# Nanobody mutations against Imm1

The target was immunity protein Imm1 from Thauera.

Target sequence: MVFKFILALLTNDVLASFLMKWNVQWSDWNSVFERNVATSNEAFTLLDEVRDTAKIPAIVEFFNHEGVSLGIGIGREKTVLTFQKSNDPPYFISIGESNSSGTTTFCYGTEESEYLERNLVDLDSGFRAVQEFLLSGEMPRTLQWEML

Starting nanobody, numbered sequentially along the chain: QVQLQESGGGLVQAGGSLRLSCAASGRIKNIRAMGWFRQAPGKEREFVATIGVSDGKTYYTDSVKGRFTISRDNAKNTVYLQMNSLKPDDTAVYYCAALHDYITITTDPEYYSYWGQGTQVTVSS

Predicted structure:
């Protein structure tokens, strides 16, 4: 029975509502935006809202309460994903198919940051990875990753 | 958000028919496909049928081919599952689900982000 863990807010064990809840952050040049989501429907709706309303392409980061996070670039025809297990290194970035030395930009922390084209993946791969992360809280297994 | 509302479940004798409906509302322009999954007690949710919103292409799990037909009314944003020749093994909760427009067509329930509440289908012998 997990009811006592749900009632106690000491849910070390499993599925407390806050463990299924993600704090989501993104920014433009001037502002940092924040939302909480608990379901894939809410998360994907928010990603569509960012796509539709963001002034510039942005990294959208999903954090859990332990500091595990996944970031996804929104607003371009390709995306980039980042992952961390905590607020401390190591940090990880997706590996795409391109051998180009080119770069693109996504806004992160109110600044445009450069990302290598070789780290970009298609939107299908990126959005599948978001869903995997929302369900498992772990590094998505359908992408290749490298350490930053 | 995307809202999915199922209807049409019920109790039916083996050999009978039911028609399930799923109406979509909200941000429906961001949907690539709508479909049906089912879950019997003690089993994992499994794919039944899906239809692409733009191309109308249909996909079925093998055990329902020839018996079930998925269709879509574009004007009403509603998907139907016509279930004929029902068997006791078809007994399950049937869920409507929708796939986000960035994700390519798949039968894997993991990648469907939008789900209805489910409707019970019970086939008695």
């Amino acid at each position: 029975m997990v009811f006592k863990f749900i009632l106690a807010l000491l849910t070390n064990d499993v599925l407390a509502s806050f463990l299924m809840k993600w704090n989501v952050q993104w920014s433009d040049w001037n502002s940092v935006f924040e939302r909480n989501v608990a379901t894939s429907n809410e998360a994907f709706t928010l990603l569509d809202e960012v796509r539709d309303t963001a002034k510039i392409p942005a990294i959208v980061e999903f954090f859990n309460h332990e500091g595990v996070s996944l970031g996804i670039g929104i607003g371009r025809e390709k995306t980039v994903l980042t992952f961390q297990k905590s607020n401390d290194p190591p940090y990880f970035i997706s590996i795409g198919e391109s051998n180009s030395s080119g770069t693109t930009t996504f806004c992160y922390g109110t600044e445009e940051s450069e990302y290598l084209e070789r780290n970009l993946v298609d939107l299908d791969s990126g959005f599948r990875a978001v869903q995997e992360f929302l369900l498992s809280g772990e590094m998505p297994r359908t992408l290749q990753w490298e350490m930053l | 958000q995307v809202q999915l509302q199922e209807s049409g479940g019920g109790l039916v004798q083996a050999g009978g028919s039911l028609r399930l409906s799923c109406a979509a509302s909200g941000r429906i322009k961001n949907i690539r496909a709508m479909g049906w999954f089912r879950q019997a007690p003690g089993k994992e949710r499994e794919f039944v049928a899906t239809i692409g919103v733009s191309d109308g292409k249909t996909y079925y799990t093998d055990s329902v081919k020839g018996r079930f037909t998925i269709s879509r009314d574009n004007a009403k944003n509603t998907v139907y599952l016509q279930m004929n020749s029902l068997k006791p093994d078809d007994t399950a909760v049937y869920y409507c689900a929708a796939l986000h427009d960035y994700i390519t067509i798949t039968t894997d329930p993991e990648y469907y982000s939008y789900w209805g509440q489910g409707t019970q289908v019970t086939v008695s012998s």

All structures and outcomes here were predicted and scored by computer, and none was confirmed by experiment.

## Y102R/Y111N/Y112N/Y114S

Predicted affinity fell sharply from the starting design with Y102R/Y111N/Y112N/Y114S. Among these CDR3 tyrosines, Y102 had rested against target R51, L123 and F127, Y111 against target R128, Q131 and E132, and Y114 against target N41 and F44, while Y112 only grazed target Q131. The variant could not be placed reliably, plausibly because so much aromatic surface was lost.

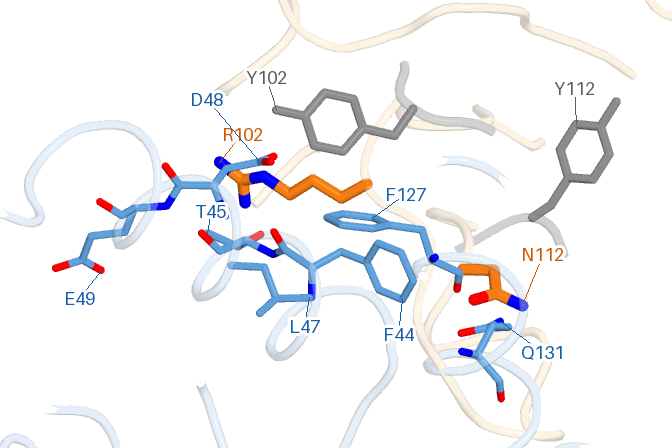
Y102R and Y112N overlaid on the earlier pose near target F44, D48, F127 and Q131, with old side chains gray, new ones orange and target residues blue. These views use one predicted model apiece and draw its polar contacts as dashes; the text goes by what most predictions agree on, which may be fewer bonds.

## Y102F/Y114N

Y102F/Y114N was far inferior to the start by the score. It removed the hydroxyl that had hydrogen-bonded to target R51 and the ring that had covered target N41 and F44. The pose became uncertain, and either loss could have been responsible.

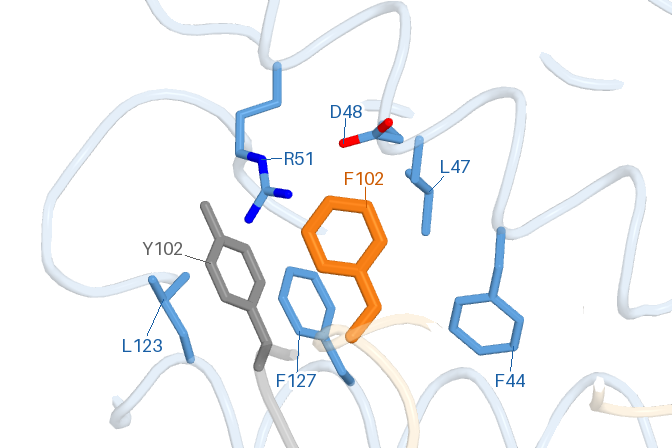
Y102F among target F44, D48, R51, L123 and F127.

## Y102F

Y102F alone decreased predicted affinity steeply. Phenylalanine retained a ring suited to target L123 and F127, yet no dependable pose emerged. This suggested that hydrophobic contact here needed the support of a polar anchor, which tyrosine had supplied by bonding to target R51.

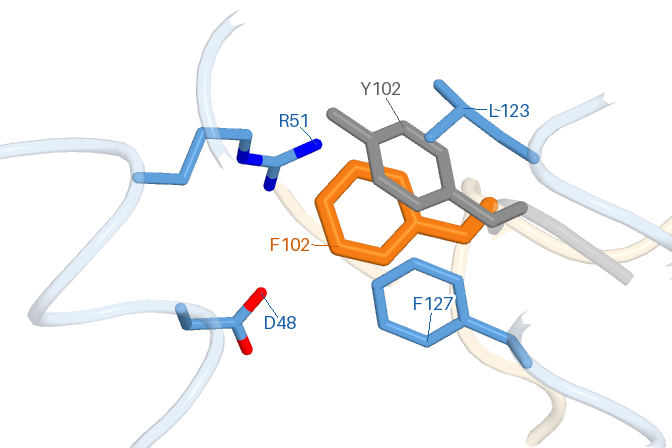
Y102F beside target D48, R51, L123 and F127.

## Y102H

With Y102H, predicted affinity again fell far below the start. Histidine can form hydrogen bonds, but its shorter ring may not have reproduced tyrosine's combination of packing and reach to target R51. The modelled complex was too uncertain to tell.

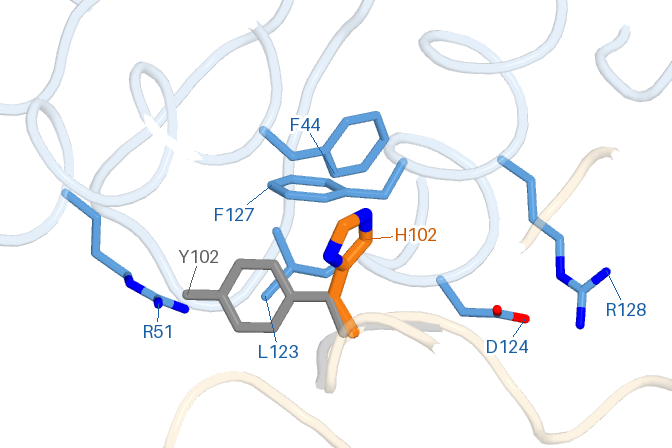
Y102H overlaid on the earlier pose near target R51, L123, D124 and F127.

## R27S/Y111F

R27S/Y111F was much inferior by the score. In CDR1, R27 had lain against target D48 and formed a salt bridge with target D52, while Y111 had hydrogen-bonded to target E132. Removing both links to acidic residues may explain why no clear binding mode remained.

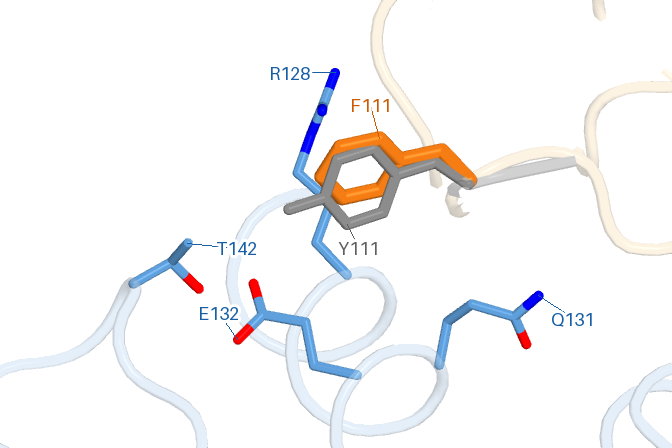
Y111F superimposed on the earlier pose beside target R128, Q131 and E132.

## I105T/Y111W

A large decrease in predicted affinity followed I105T/Y111W. I105 had only brushed target R128, whereas Y111 was well engaged, so the bulkier tryptophan, lacking a hydroxyl for target E132, was the likelier cause. The pose was unreliable, however, and neither mutation was tested alone.

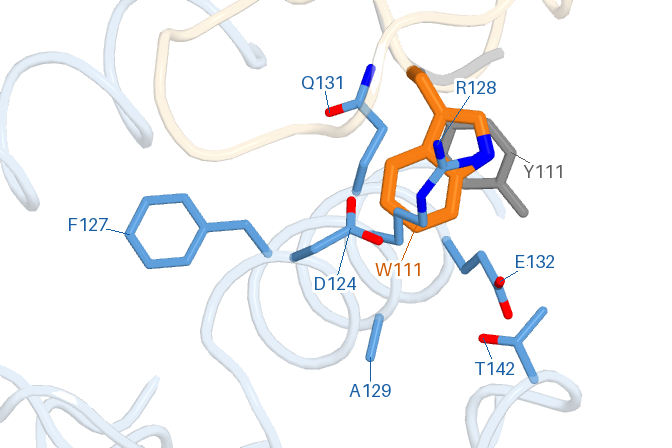
Y111W overlaid on the earlier pose near target R128, Q131, E132 and T142.

## R27G/N30W

Predicted affinity fell heavily with the CDR1 pair R27G/N30W. Glycine gave up the salt bridge to target D52, and tryptophan put a large ring where a small amide had hydrogen-bonded to target D48 and R51. Both seemed poorly suited to this charged patch, though no trustworthy structure showed it.

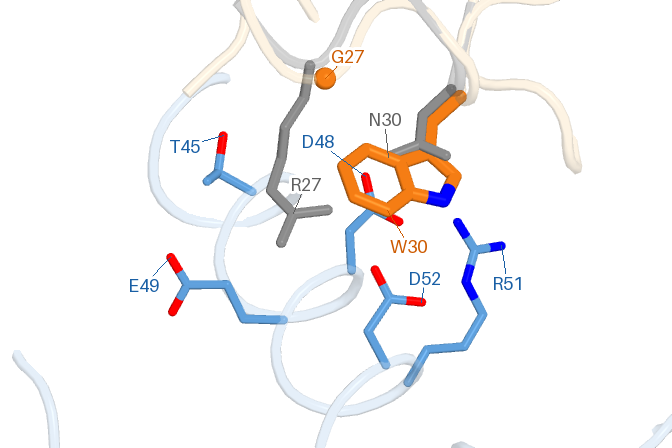
R27G and N30W near target D48, R51 and D52.

## I103L

I103L was far inferior by the score. Isoleucine had nestled against target F127 and R128, and its isomer left the nanobody without a convincing placement. Since size and hydrophobicity hardly changed, the branching of the side chain probably mattered, either for fit or for loop shape.

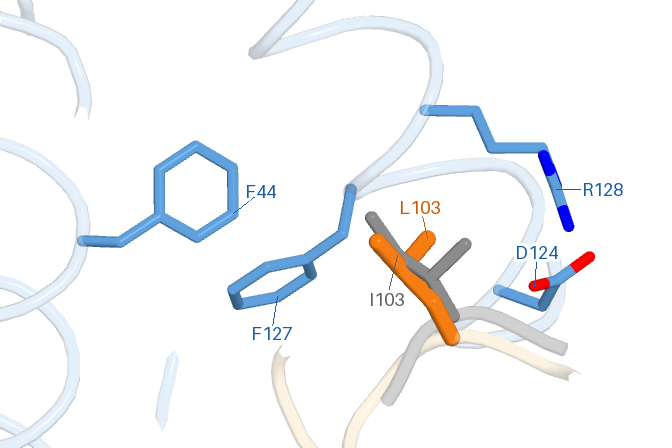
I103L beside target F44, D124, F127 and R128.

## M34I/I103L/Y111R/S113N

M34I/I103L/Y111R/S113N greatly decreased predicted affinity. The pose was unresolved, which I103L alone could explain, and Y111R may have added repulsion from target R128. M34 had made no lasting target contact, while S113 had met target N41 and F44; the effects of replacing them could not be separated from the rest.

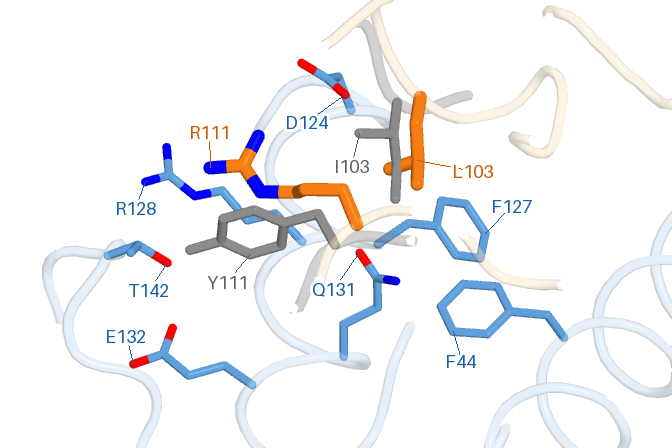
Y111R and I103L near target F127, R128, Q131 and E132.

## S113N

S113N alone increased predicted affinity and replaced the start as the running best. Asparagine kept serine's backbone-to-backbone hydrogen bond with target N41 and its contact with target F44, and added a hydrogen bond to target Q131. The longer amide probably accounted for the gain, which had been invisible in the preceding combination.

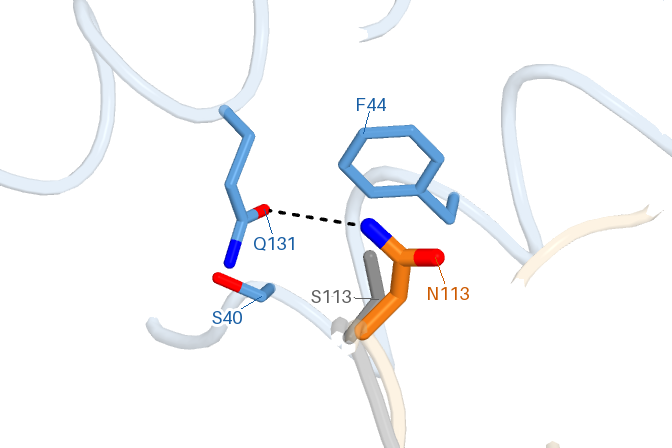
S113N beside target S40, F44 and Q131.

## H100V/T104Y/E110S/N113V

Against the new running best, H100V/T104Y/E110S/N113V was far inferior by the score. H100 had touched target F44 and F127 and hydrogen-bonded to target D48, T104 had bonded to target D124 and R128, and E110 had leaned on target L135. The valines could not reproduce the side-chain bonds to target D48 and Q131, and tyrosine may have crowded position 104, but the uncertain pose singled out no cause.

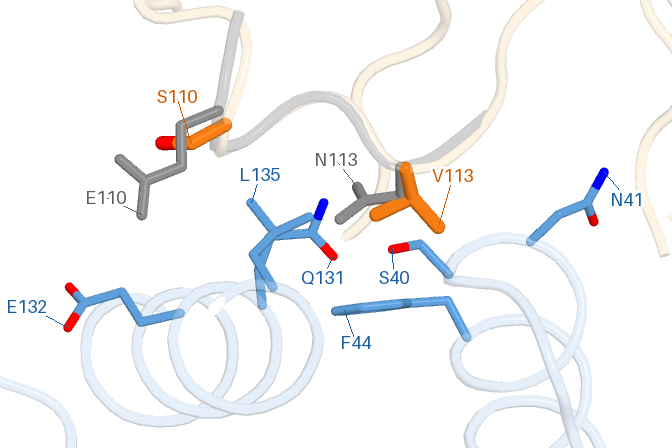
E110S and N113V overlaid on the earlier pose near target N41, F44, Q131, E132 and L135.

## P109E/E110M

Predicted affinity rose sharply with P109E/E110M, and both mutations joined S113N in the running best. E110 had held a negative charge close to target E132. Methionine removed that charge and packed against target E132 as well as L135, preserving the backbone hydrogen bond to target Q131. Position 109 had no persistent target contact before or after, so E110M was the likelier contributor, although losing proline could have altered the loop.

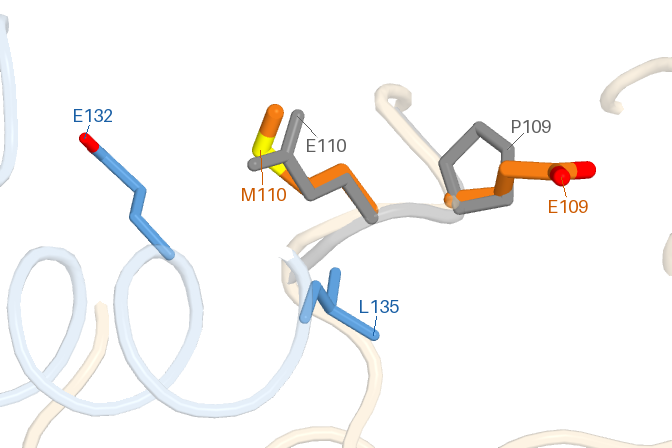
P109E and E110M with target E132 and L135.

## M110D

M110D was much inferior to the running best by the score. Aspartate retained the backbone bond to target Q131 and the contact with target L135, but lost the packing against target E132. This single mutation supported a preference for a long, uncharged side chain over an acid here.

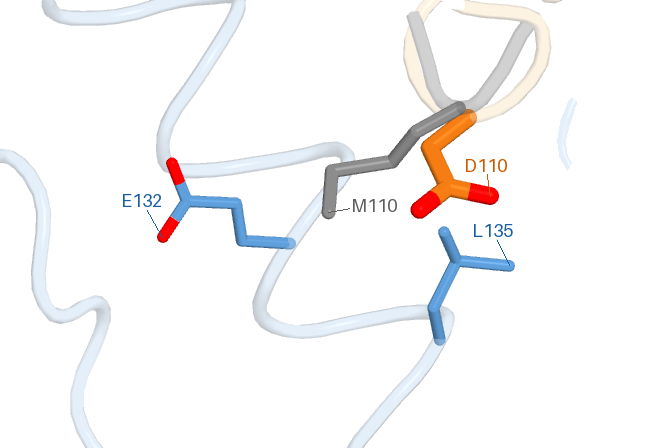
M110D beside target E132 and L135.

## R27M/I103K/Y112I/Y114L

R27M/I103K/Y112I/Y114L brought a steep fall in predicted affinity. It removed the charge that had paired with target D52, introduced lysine where isoleucine had met target F127 and R128, and withdrew a ring from target N41 and F44. In the running best, Y112 bonded to target Q131 through its backbone, so its side chain perhaps mattered less. No credible pose was available to check this.

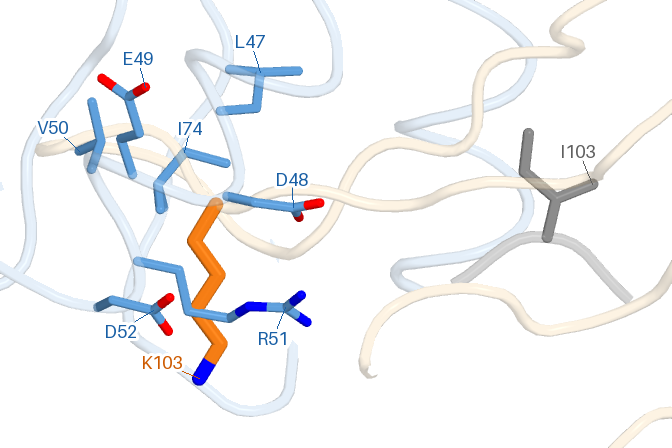
I103K superimposed on the earlier pose, with target D48, E49, R51 and D52.

## N30S/I103V/Y111R/Y114I

Predicted affinity decreased greatly with N30S/I103V/Y111R/Y114I. Besides shortening a side chain that had bonded to target D48 and R51, the variant altered three residues that together covered target F44, F127, R128 and E132. Lost packing was a reasonable explanation, but the nanobody's position was poorly defined.

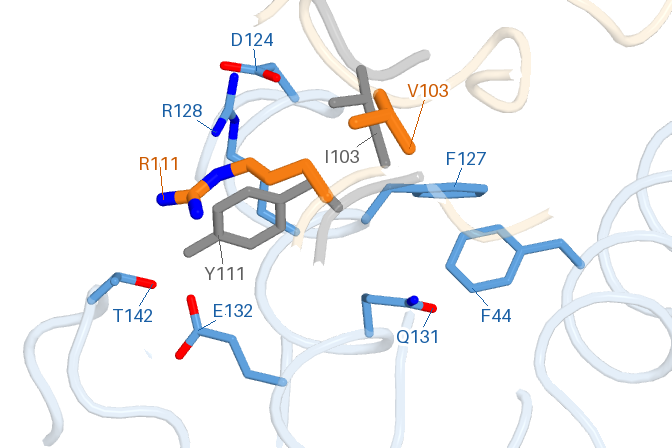
Y111R and I103V overlaid on the earlier pose near target F127, R128, Q131 and E132.

## N30S/D101E/Y102N/T104E

N30S/D101E/Y102N/T104E was superior by the score and became the running best. N102 lost tyrosine's contacts with target R51 but stayed against target L123 and F127 and gained a backbone-to-backbone hydrogen bond with target D124, possibly a substitute polar anchor.

The other contacts did not explain the gain. S30 bonded to target D48 but no longer to R51, and binder R27 lost a contact with target E49. E104 kept the backbone bonds to target D124 and R128 but lost threonine's side-chain bonds. E101 and E104 also sat near like charges, target D48 and D124 respectively. No mutation could be credited individually.

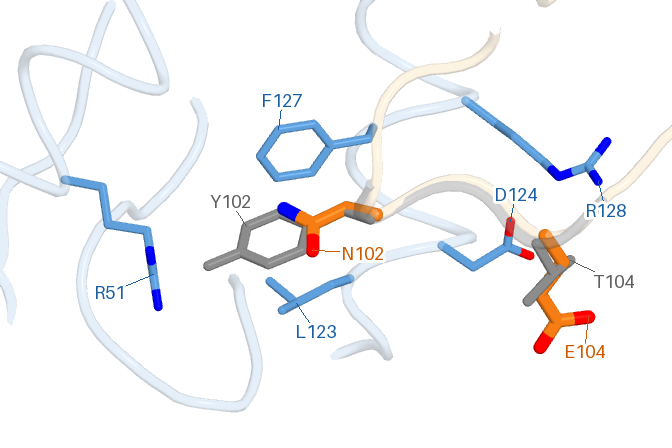
Y102N and T104E among target R51, L123, D124, F127 and R128.

## N30S/D101E/Y102N/T104E/P109E/E110M/S113N: the overall best

The design carrying these mutations was far superior to the start by the score, and its interface was predicted with confidence.

Final sequence: QVQLQESGGGLVQAGGSLRLSCAASGRIKSIRAMGWFRQAPGKEREFVATIGVSDGKTYYTDSVKGRFTISRDNAKNTVYLQMNSLKPDDTAVYYCAALHENIEITTDEMYYNYWGQGTQVTVSS

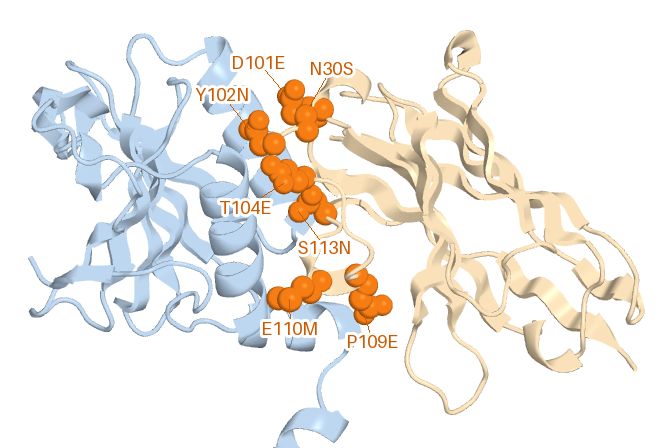
The final complex, with the target pale blue, the nanobody pale orange and side chains that differ from the start as orange spheres.

The predictions favored an interface carried mainly by CDR3. The clearest preferences, from single mutations, were isoleucine over leucine at 103 against target F127 and R128, methionine over aspartate at 110 against target E132 and L135, and asparagine over serine at 113, within reach of target Q131. Position 102 appeared to need both packing and a hydrogen bond: tyrosine served, as did asparagine alongside its companion mutations, whereas phenylalanine and histidine did not.

On the weaker evidence of combined mutations, the predictions also favored keeping a positive R27 for target D52, H100 for target F44, D48 and F127, Y111 for target R128, Q131 and E132, and an aromatic Y114 for target N41 and F44. They disfavored stripping those rings, reshaping I103 or placing an acid at 110, although acids were tolerated at 101 and 104.